# Reshaping a nanobody against a DUF6809 family protein

The starting design is a 124-residue nanobody that lies across a mostly helical surface of its target, a DUF6809 family protein from Dysosmobacter sp.

Target sequence: MNDAFLTQLFYLALDATKPPADPRIQAAQQELQELERKWTQTMGPRFVERYQAAEYRANSWQEEAAFLQGLRWGVHLMLSALPYGSSSDTSAP

Starting nanobody: DVQLVESGGGLVQPGGSLRLSCAYSGSISYLDKVDWYRQAPGKERELVAGIRRRFFGLADSTNYADSVKGRFTISRDSAKNTVYLQMNSLKPEDTAVYYCNALLRTSYDIGDYWGQGTQVTVSS

Co-folded model of the target and the binder:
Amino acid sequence: MNDAFLTQLFYLALDATKPPADPRIQAAQQELQELERKWTQTMGPRFVERYQAAEYRANSWQEEAAFLQGLRWGVHLMLSALPYGSSSDTSAP
Amino acid sequence: DVQLVESGGGLVQPGGSLRLSCAYSGSISYLDKVDWYRQAPGKERELVAGIRRRFFGLADSTNYADSVKGRFTISRDSAKNTVYLQMNSLKPEDTAVYYCNALLRTSYDIGDYWGQGTQVTVSS
């Protein structure tokens, strides 16, 4: 399985993901939007763009990496939970 | 390989509308951070609008220059890997070459990509 396929799987999952209904997350998003408006008004859109570019360069890959790590752990957990597919069972006789 | 390609520019009368598109067809999956700039003759390039995908599953962040707020709308279509700039109530002052700029993660680095530009002319 190549990395291009896994990246495509990540973006498909991203597109299918609905916003969480958690009121704490929703309130934090509203506050973030309010601060972004104030920040753009105070510092100008060029400053905000520079910050967002720096933030993206620092963090852009972590979202995909976390998704892939979760996927790998899920597969690993499933393989460990197989009741009869264990090689130790077949080697005992 | 294909880079960012702007389209949708043209000649329009004052009060008219245009929709610009910024598409990327390379091996990078999605347009996560895109900004529209414009440059009128003899003037410096200025930021018009920006869109940034927020963390997994959250709504996009958008921002606008004061001169276009309420008239222009930036949006993203992830399925088409395209960002749009809907420009309504156009004024002669909006006449410029419009450029899209994207920050995209490649296999080895984060690339800063610019389109070639598309001319928007608003004339009476």

Residues are numbered sequentially along each chain, without an antibody numbering scheme. The nanobody's CDR1 reaches from the target's Y11 to E49, CDR2 sets arginines against the target's E36, E55 and E63, and CDR3 covers the target's Y56 and pairs with E64. Every structure here, and every verdict on whether a mutation helps or harms binding, comes from computation rather than measurement.

## S to V at position 29

What happens when this CDR1 serine becomes valine? The variant ranks lower than the starting design. The serine only grazes the target's Y11, yet with valine the model finds no reliable placement for the nanobody. So faint a contact does not explain the loss.

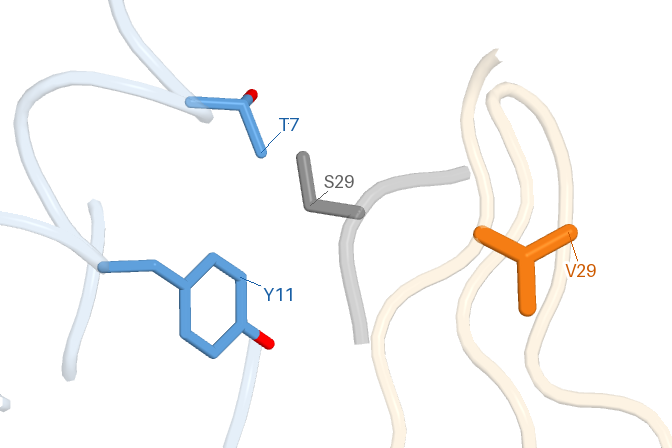
S to V at position 29 near the target's T7 and Y11, with the old side chain gray, the new one orange and target residues blue. The close-ups each come from a single predicted structure, whose polar contacts are dashed; the discussion ignores those that don't recur across predictions.

## D to E at position 32

Does a longer acid in CDR1 make a difference? Predicted binding is essentially unchanged. Both side chains rest against the target's Y56, and glutamate trades a hydrogen bond to the target's Y11 for one to S60, apparently an even exchange. The aspartate stays.

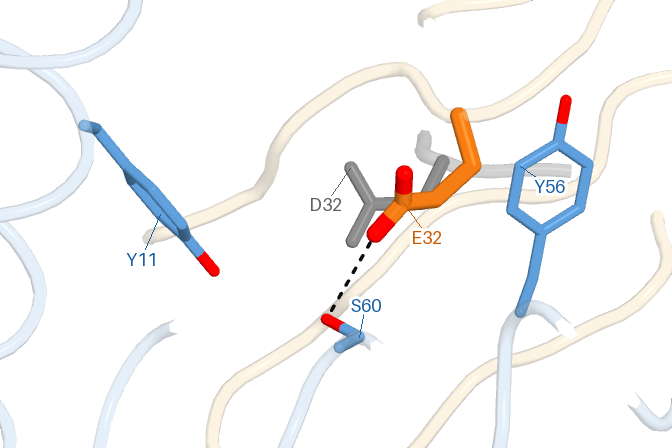
D to E at position 32, with the target's Y11, Y56 and S60.

## F to Y at position 55

What does an added hydroxyl do on this CDR2 ring? The variant ranks level with the starting design and is not kept. Either ring lies against the target's E63, and the hydroxyl finds no hydrogen-bond partner on the target.

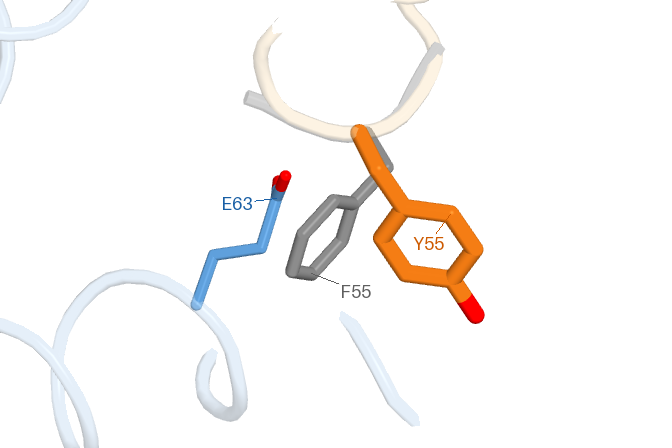
F to Y at position 55, with the target's E63.

## K to A at position 33

How does the design respond to alanine in place of this CDR1 lysine? It is less likely to bind, by the model. Lysine forms a salt bridge with the target's E49 and lies along Q52 and A53. Alanine has neither the charge nor the reach, which probably explains why no dependable binding arrangement emerges.

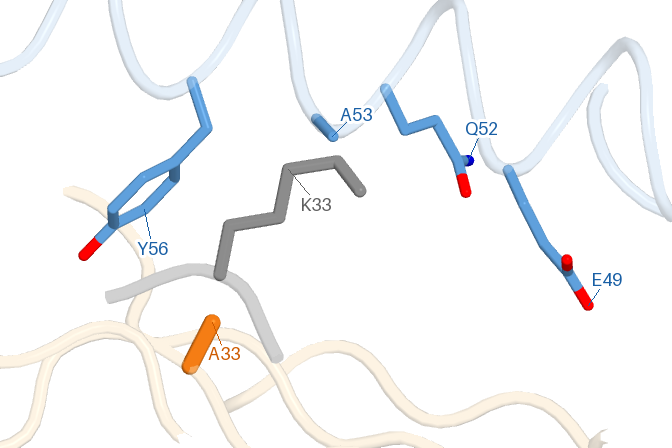
K to A at position 33, with the target's E49, Q52, A53 and Y56.

## R to Y at position 52

What comes of exchanging a charge for a ring in CDR2? Predicted binding is improved, and this variant becomes the running best. Arginine touches the target's Q52 and forms a salt bridge with E55. Tyrosine keeps both partners, now hydrogen bonding to E55, and also packs against the target's Y56. The added aromatic contact plausibly outweighs the lost charge pair.

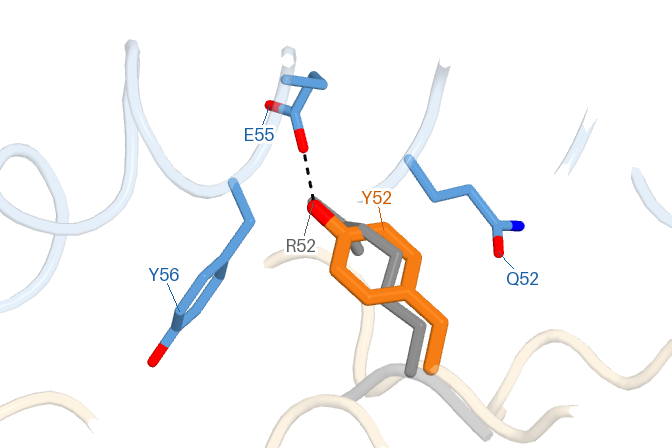
R to Y at position 52, with the target's Q52, E55 and Y56.

## R to M at position 105

How does methionine compare with arginine in CDR3? It ranks about even with the running best, so arginine stays. The salt bridge to the target's E64 and hydrogen bond to Y11 disappear, but the nanobody shifts, and methionine settles against the target's Y56 and R57 with a backbone hydrogen bond to S60. That rearrangement may compensate.

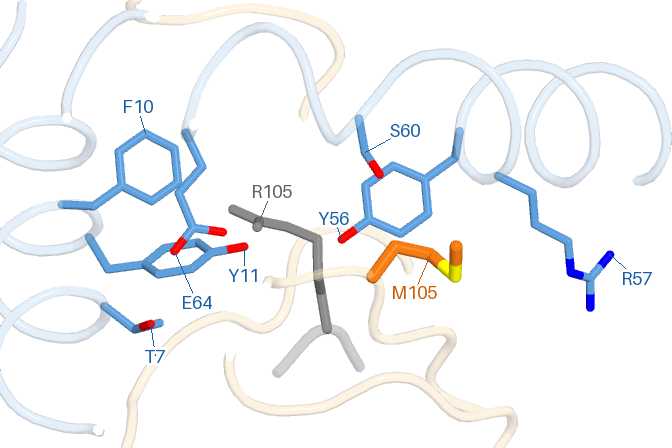
R to M at position 105, with target residues including Y11, Y56, R57, S60 and E64.

## Y to F at position 52, F to M at 55, G to T at 57

What do these CDR2 mutations do together? They leave predicted binding about where it was, and none is kept. The nanobody's F52 loses the hydrogen bond to the target's E55 but still packs on Q52, E55 and Y56. Methionine lies against the target's Y56, N59 and S60, while threonine gives up glycine's backbone hydrogen bond to the target's Q29. The ring at 52 may matter more than its hydroxyl, though the other mutations could mask a cost.

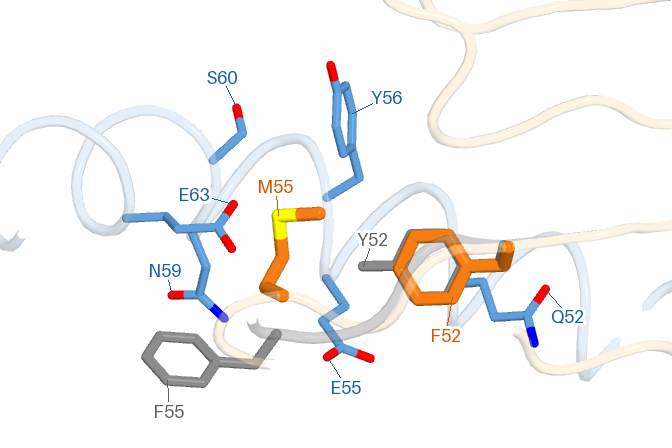
Y to F at position 52 and F to M at 55, with the target's Q52, E55, Y56, N59, S60 and E63.

## I to H at position 28

What does histidine do at the edge of CDR1? The variant scores above the running best and replaces it. Isoleucine only brushes the target's A4, whereas histidine's flat ring rests against it. That closer fit may help, but the nanobody's F56 also loses contact with the target's L14 and T17, so the explanation is incomplete.

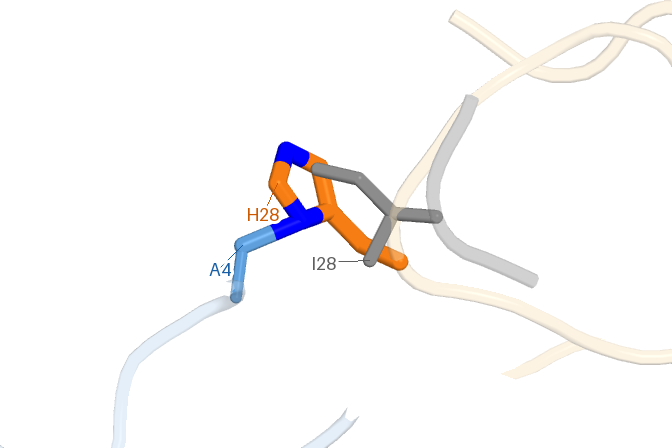
I to H at position 28, with the target's A4.

## H to I at position 28, Y to R at 52, F to L at 55

What if two starting residues return alongside a leucine in CDR2? Predicted binding is sharply reduced. Isoleucine loses the packing on the target's A4, and arginine pairs with the target's E55 but no longer covers Q52 and Y56. Leucine touches only the target's E63, where phenylalanine in the running best also spans E55, Y56, N59 and S60. The loss cannot be assigned to any one mutation.

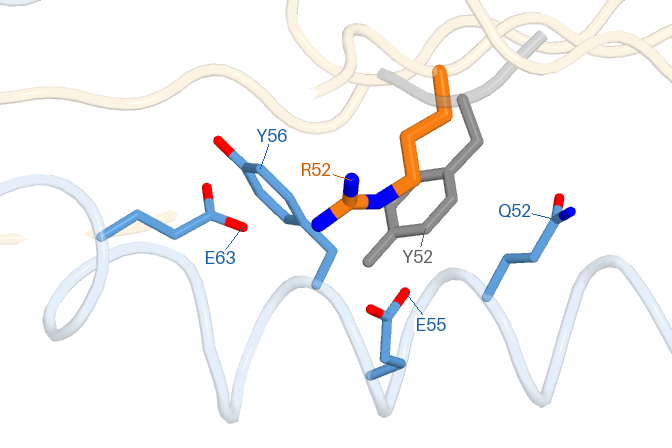
Y to R at position 52, with the target's Q52, E55, Y56 and E63.

## Y to D at position 30

How does an acid fare in place of this CDR1 tyrosine? The mutation is computed to be unfavorable. Tyrosine packs against the target's Y11, while aspartate gives up that contact and puts a negative charge near the target's D15. Lost packing and repulsion probably both contribute.

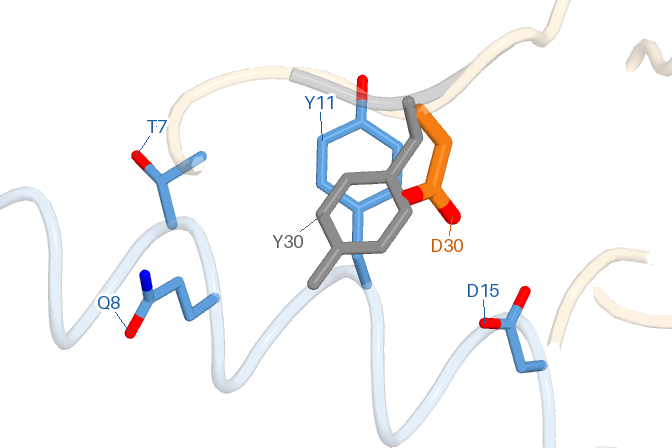
Y to D at position 30, with the target's T7, Q8, Y11 and D15.

## L to N at position 103

What about a polar side chain of similar size in CDR3? It scores below the running best. Leucine covers the target's A53 and Y56, but asparagine retains only Y56. A methyl group and an aromatic ring likely make better neighbors for a hydrocarbon than for an amide.

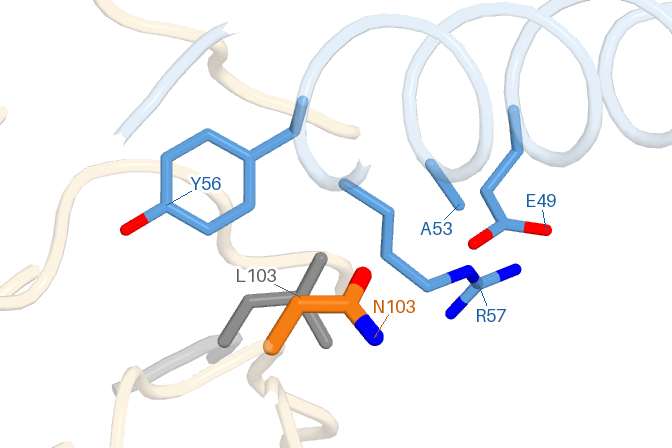
L to N at position 103, with the target's E49, A53, Y56 and R57.

## Y to R at position 52

What does arginine do here as the only mutation? The variant ranks lower. Arginine forms a salt bridge with the target's E55 and touches Y56, but loses Q52. This isolates position 52 and suggests that tyrosine's broad face suits the patch better than a flexible, charged chain.

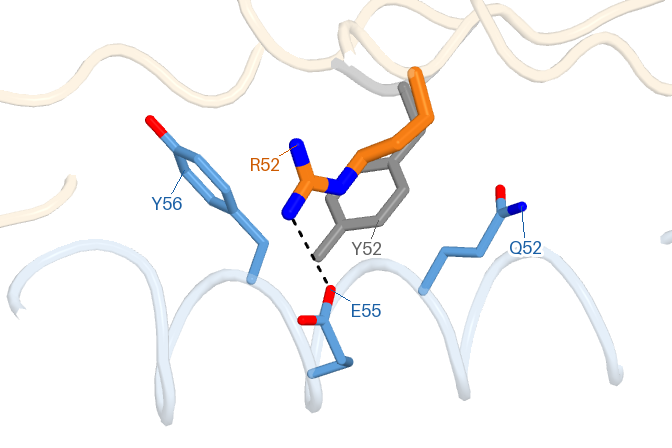
Y to R at position 52, with the target's Q52, E55 and Y56.

## R to L at position 105

How does leucine serve at this CDR3 position? The variant is much less likely to bind, by the model. Leucine packs on the target's Y11, S60 and W61 and loses the salt bridge to E64. Methionine loses that bridge too without a penalty, so charge alone is not the explanation. Perhaps a long, unbranched chain adapts here where a shorter, branched one cannot.

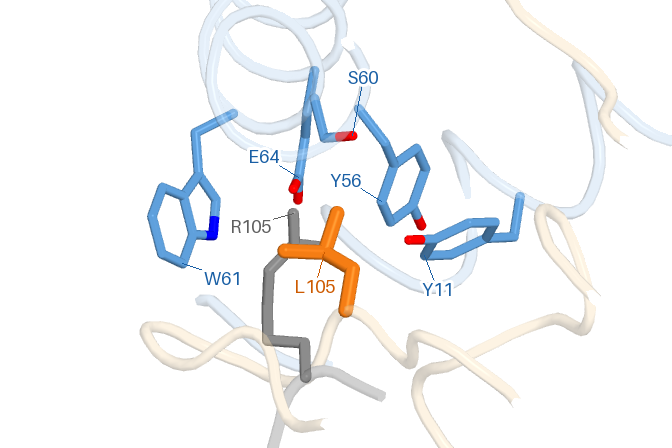
R to L at position 105, with the target's Y11, Y56, S60, W61 and E64.

## Y to D at position 52

What follows when this CDR2 ring becomes a short acid? The variant scores far below the running best. Aspartate makes no lasting contact with the target, the nanobody shifts, and its K33 loses the salt bridge to the target's E49. The likely causes are the missing ring and a negative charge facing the target's E55.

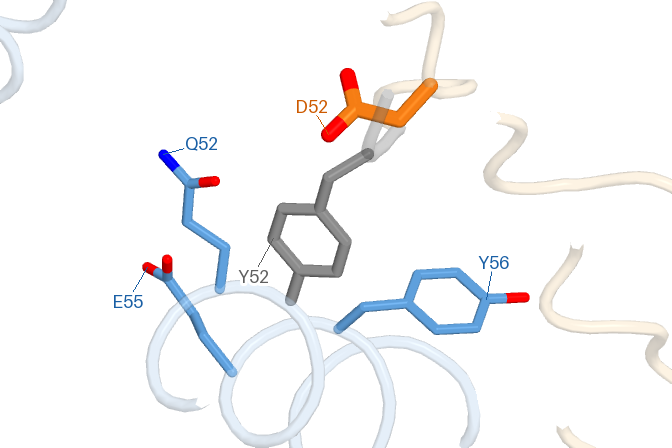
Y to D at position 52, with the target's Q52, E55 and Y56.

## D to H at position 32, Y to R at 52, D to H at 112

How does a mutation in each CDR add up? Predicted binding is reduced. The nanobody's H32 keeps the hydrogen bond to the target's Y11 but loses one to Y56, and its H112 only skims the surface. As the nanobody shifts, arginine pairs with the target's E36, and the nanobody's K33 separates from the target's E49. Arginine at 52 is unfavorable by itself, so the histidines' effects remain unclear.

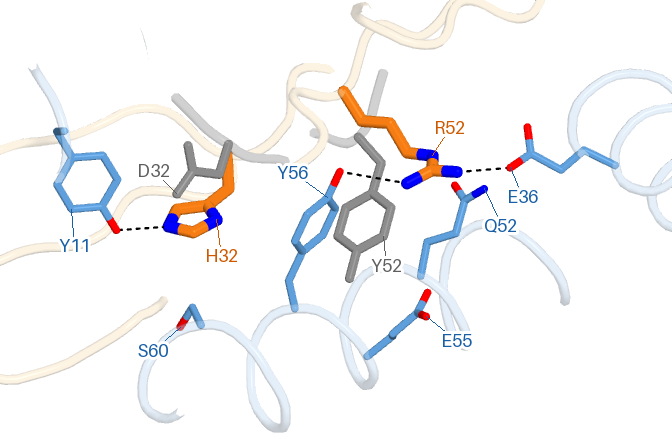
D to H at position 32 and Y to R at 52, with the target's Y11, E36, Q52, E55, Y56 and S60.

## Y to E at position 52

Does a longer acid behave differently from aspartate? It too is computed to be strongly unfavorable. Glutamate hardly reaches the target's Y56, the nanobody moves, and its K33 again loses the target's E49. Extra length seems unable to make up for a missing ring and a like charge near the target's E55.

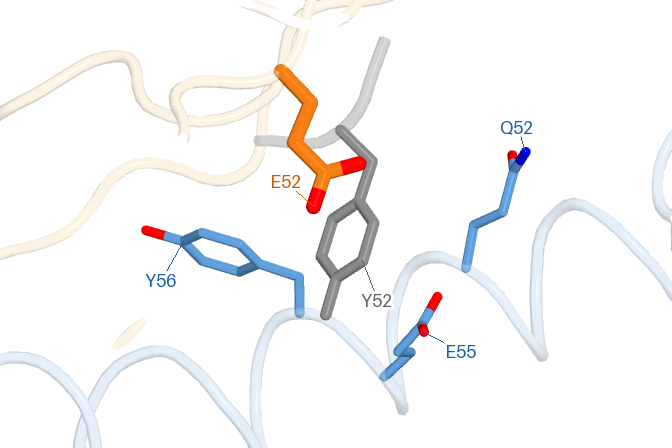
Y to E at position 52, with the target's Q52, E55 and Y56.

## Y to H at position 30, F to W at 56, D to Y at 112

What happens with a new ring in each CDR? The variant ranks higher and becomes the running best. Histidine preserves the packing on the target's Y11. Tryptophan keeps the backbone hydrogen bond to the target's E63 and reaches L14 and T17. Where aspartate merely brushes the target's R57, tyrosine packs against the target's E49 and hydrogen bonds to it. The new contacts may explain the gain, but no variant separates these mutations.

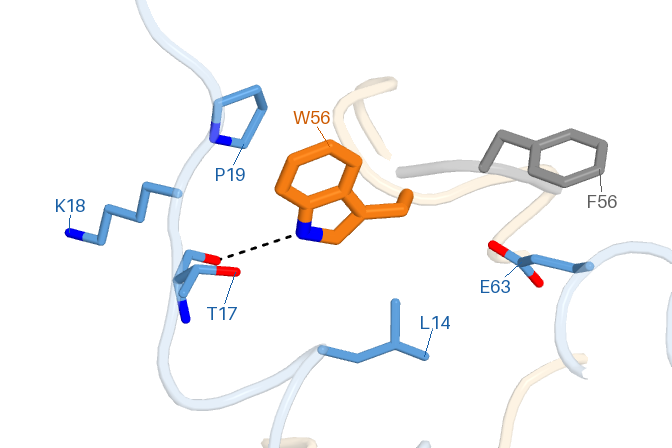
F to W at position 56, with the target's L14, T17, K18, P19 and E63.

## The resulting design

The best design overall carries H28, H30, Y52, W56 and Y112. It ranks far above the start, although confidence in its predicted interface is only moderate.

Final nanobody: DVQLVESGGGLVQPGGSLRLSCAYSGSHSHLDKVDWYRQAPGKERELVAGIYRRFWGLADSTNYADSVKGRFTISRDSAKNTVYLQMNSLKPEDTAVYYCNALLRTSYDIGYYWGQGTQVTVSS

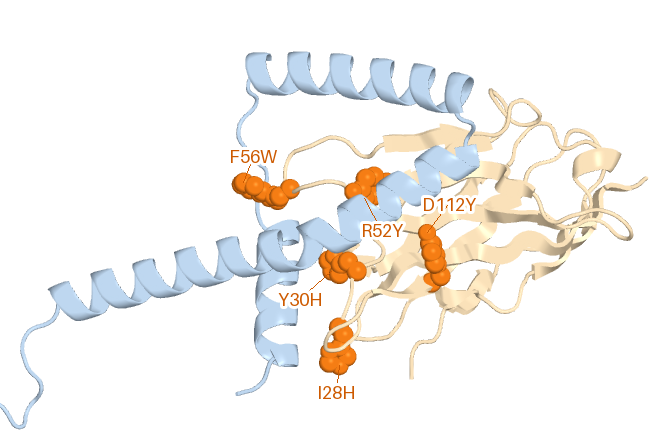
The final complex, with the target pale blue, the nanobody pale orange and side chains that differ from the start as orange spheres.

## What this target wants

The predictions favor a binder that covers the helical patch around the target's Y56 while complementing the surrounding acids. At binder position 52 they favor an aromatic ring, with tyrosine best supported, and at 103 a nonpolar side chain such as leucine. Lysine at 33 supplies reach and charge toward the target's E49. Position 105 suits a long, unbranched chain, either arginine or methionine. The binder's R53 and R54 also pair with target acids, though neither is varied.

At the margins, the predictions favor histidine at 28 and a ring at 30 against the target's Y11. Tryptophan at 56 and tyrosine at 112 are supported only together with histidine at 30. They disfavor acids at 30 and especially 52, which face the target's D15 and E55, along with valine at 29, alanine at 33, asparagine at 103 and leucine at 105.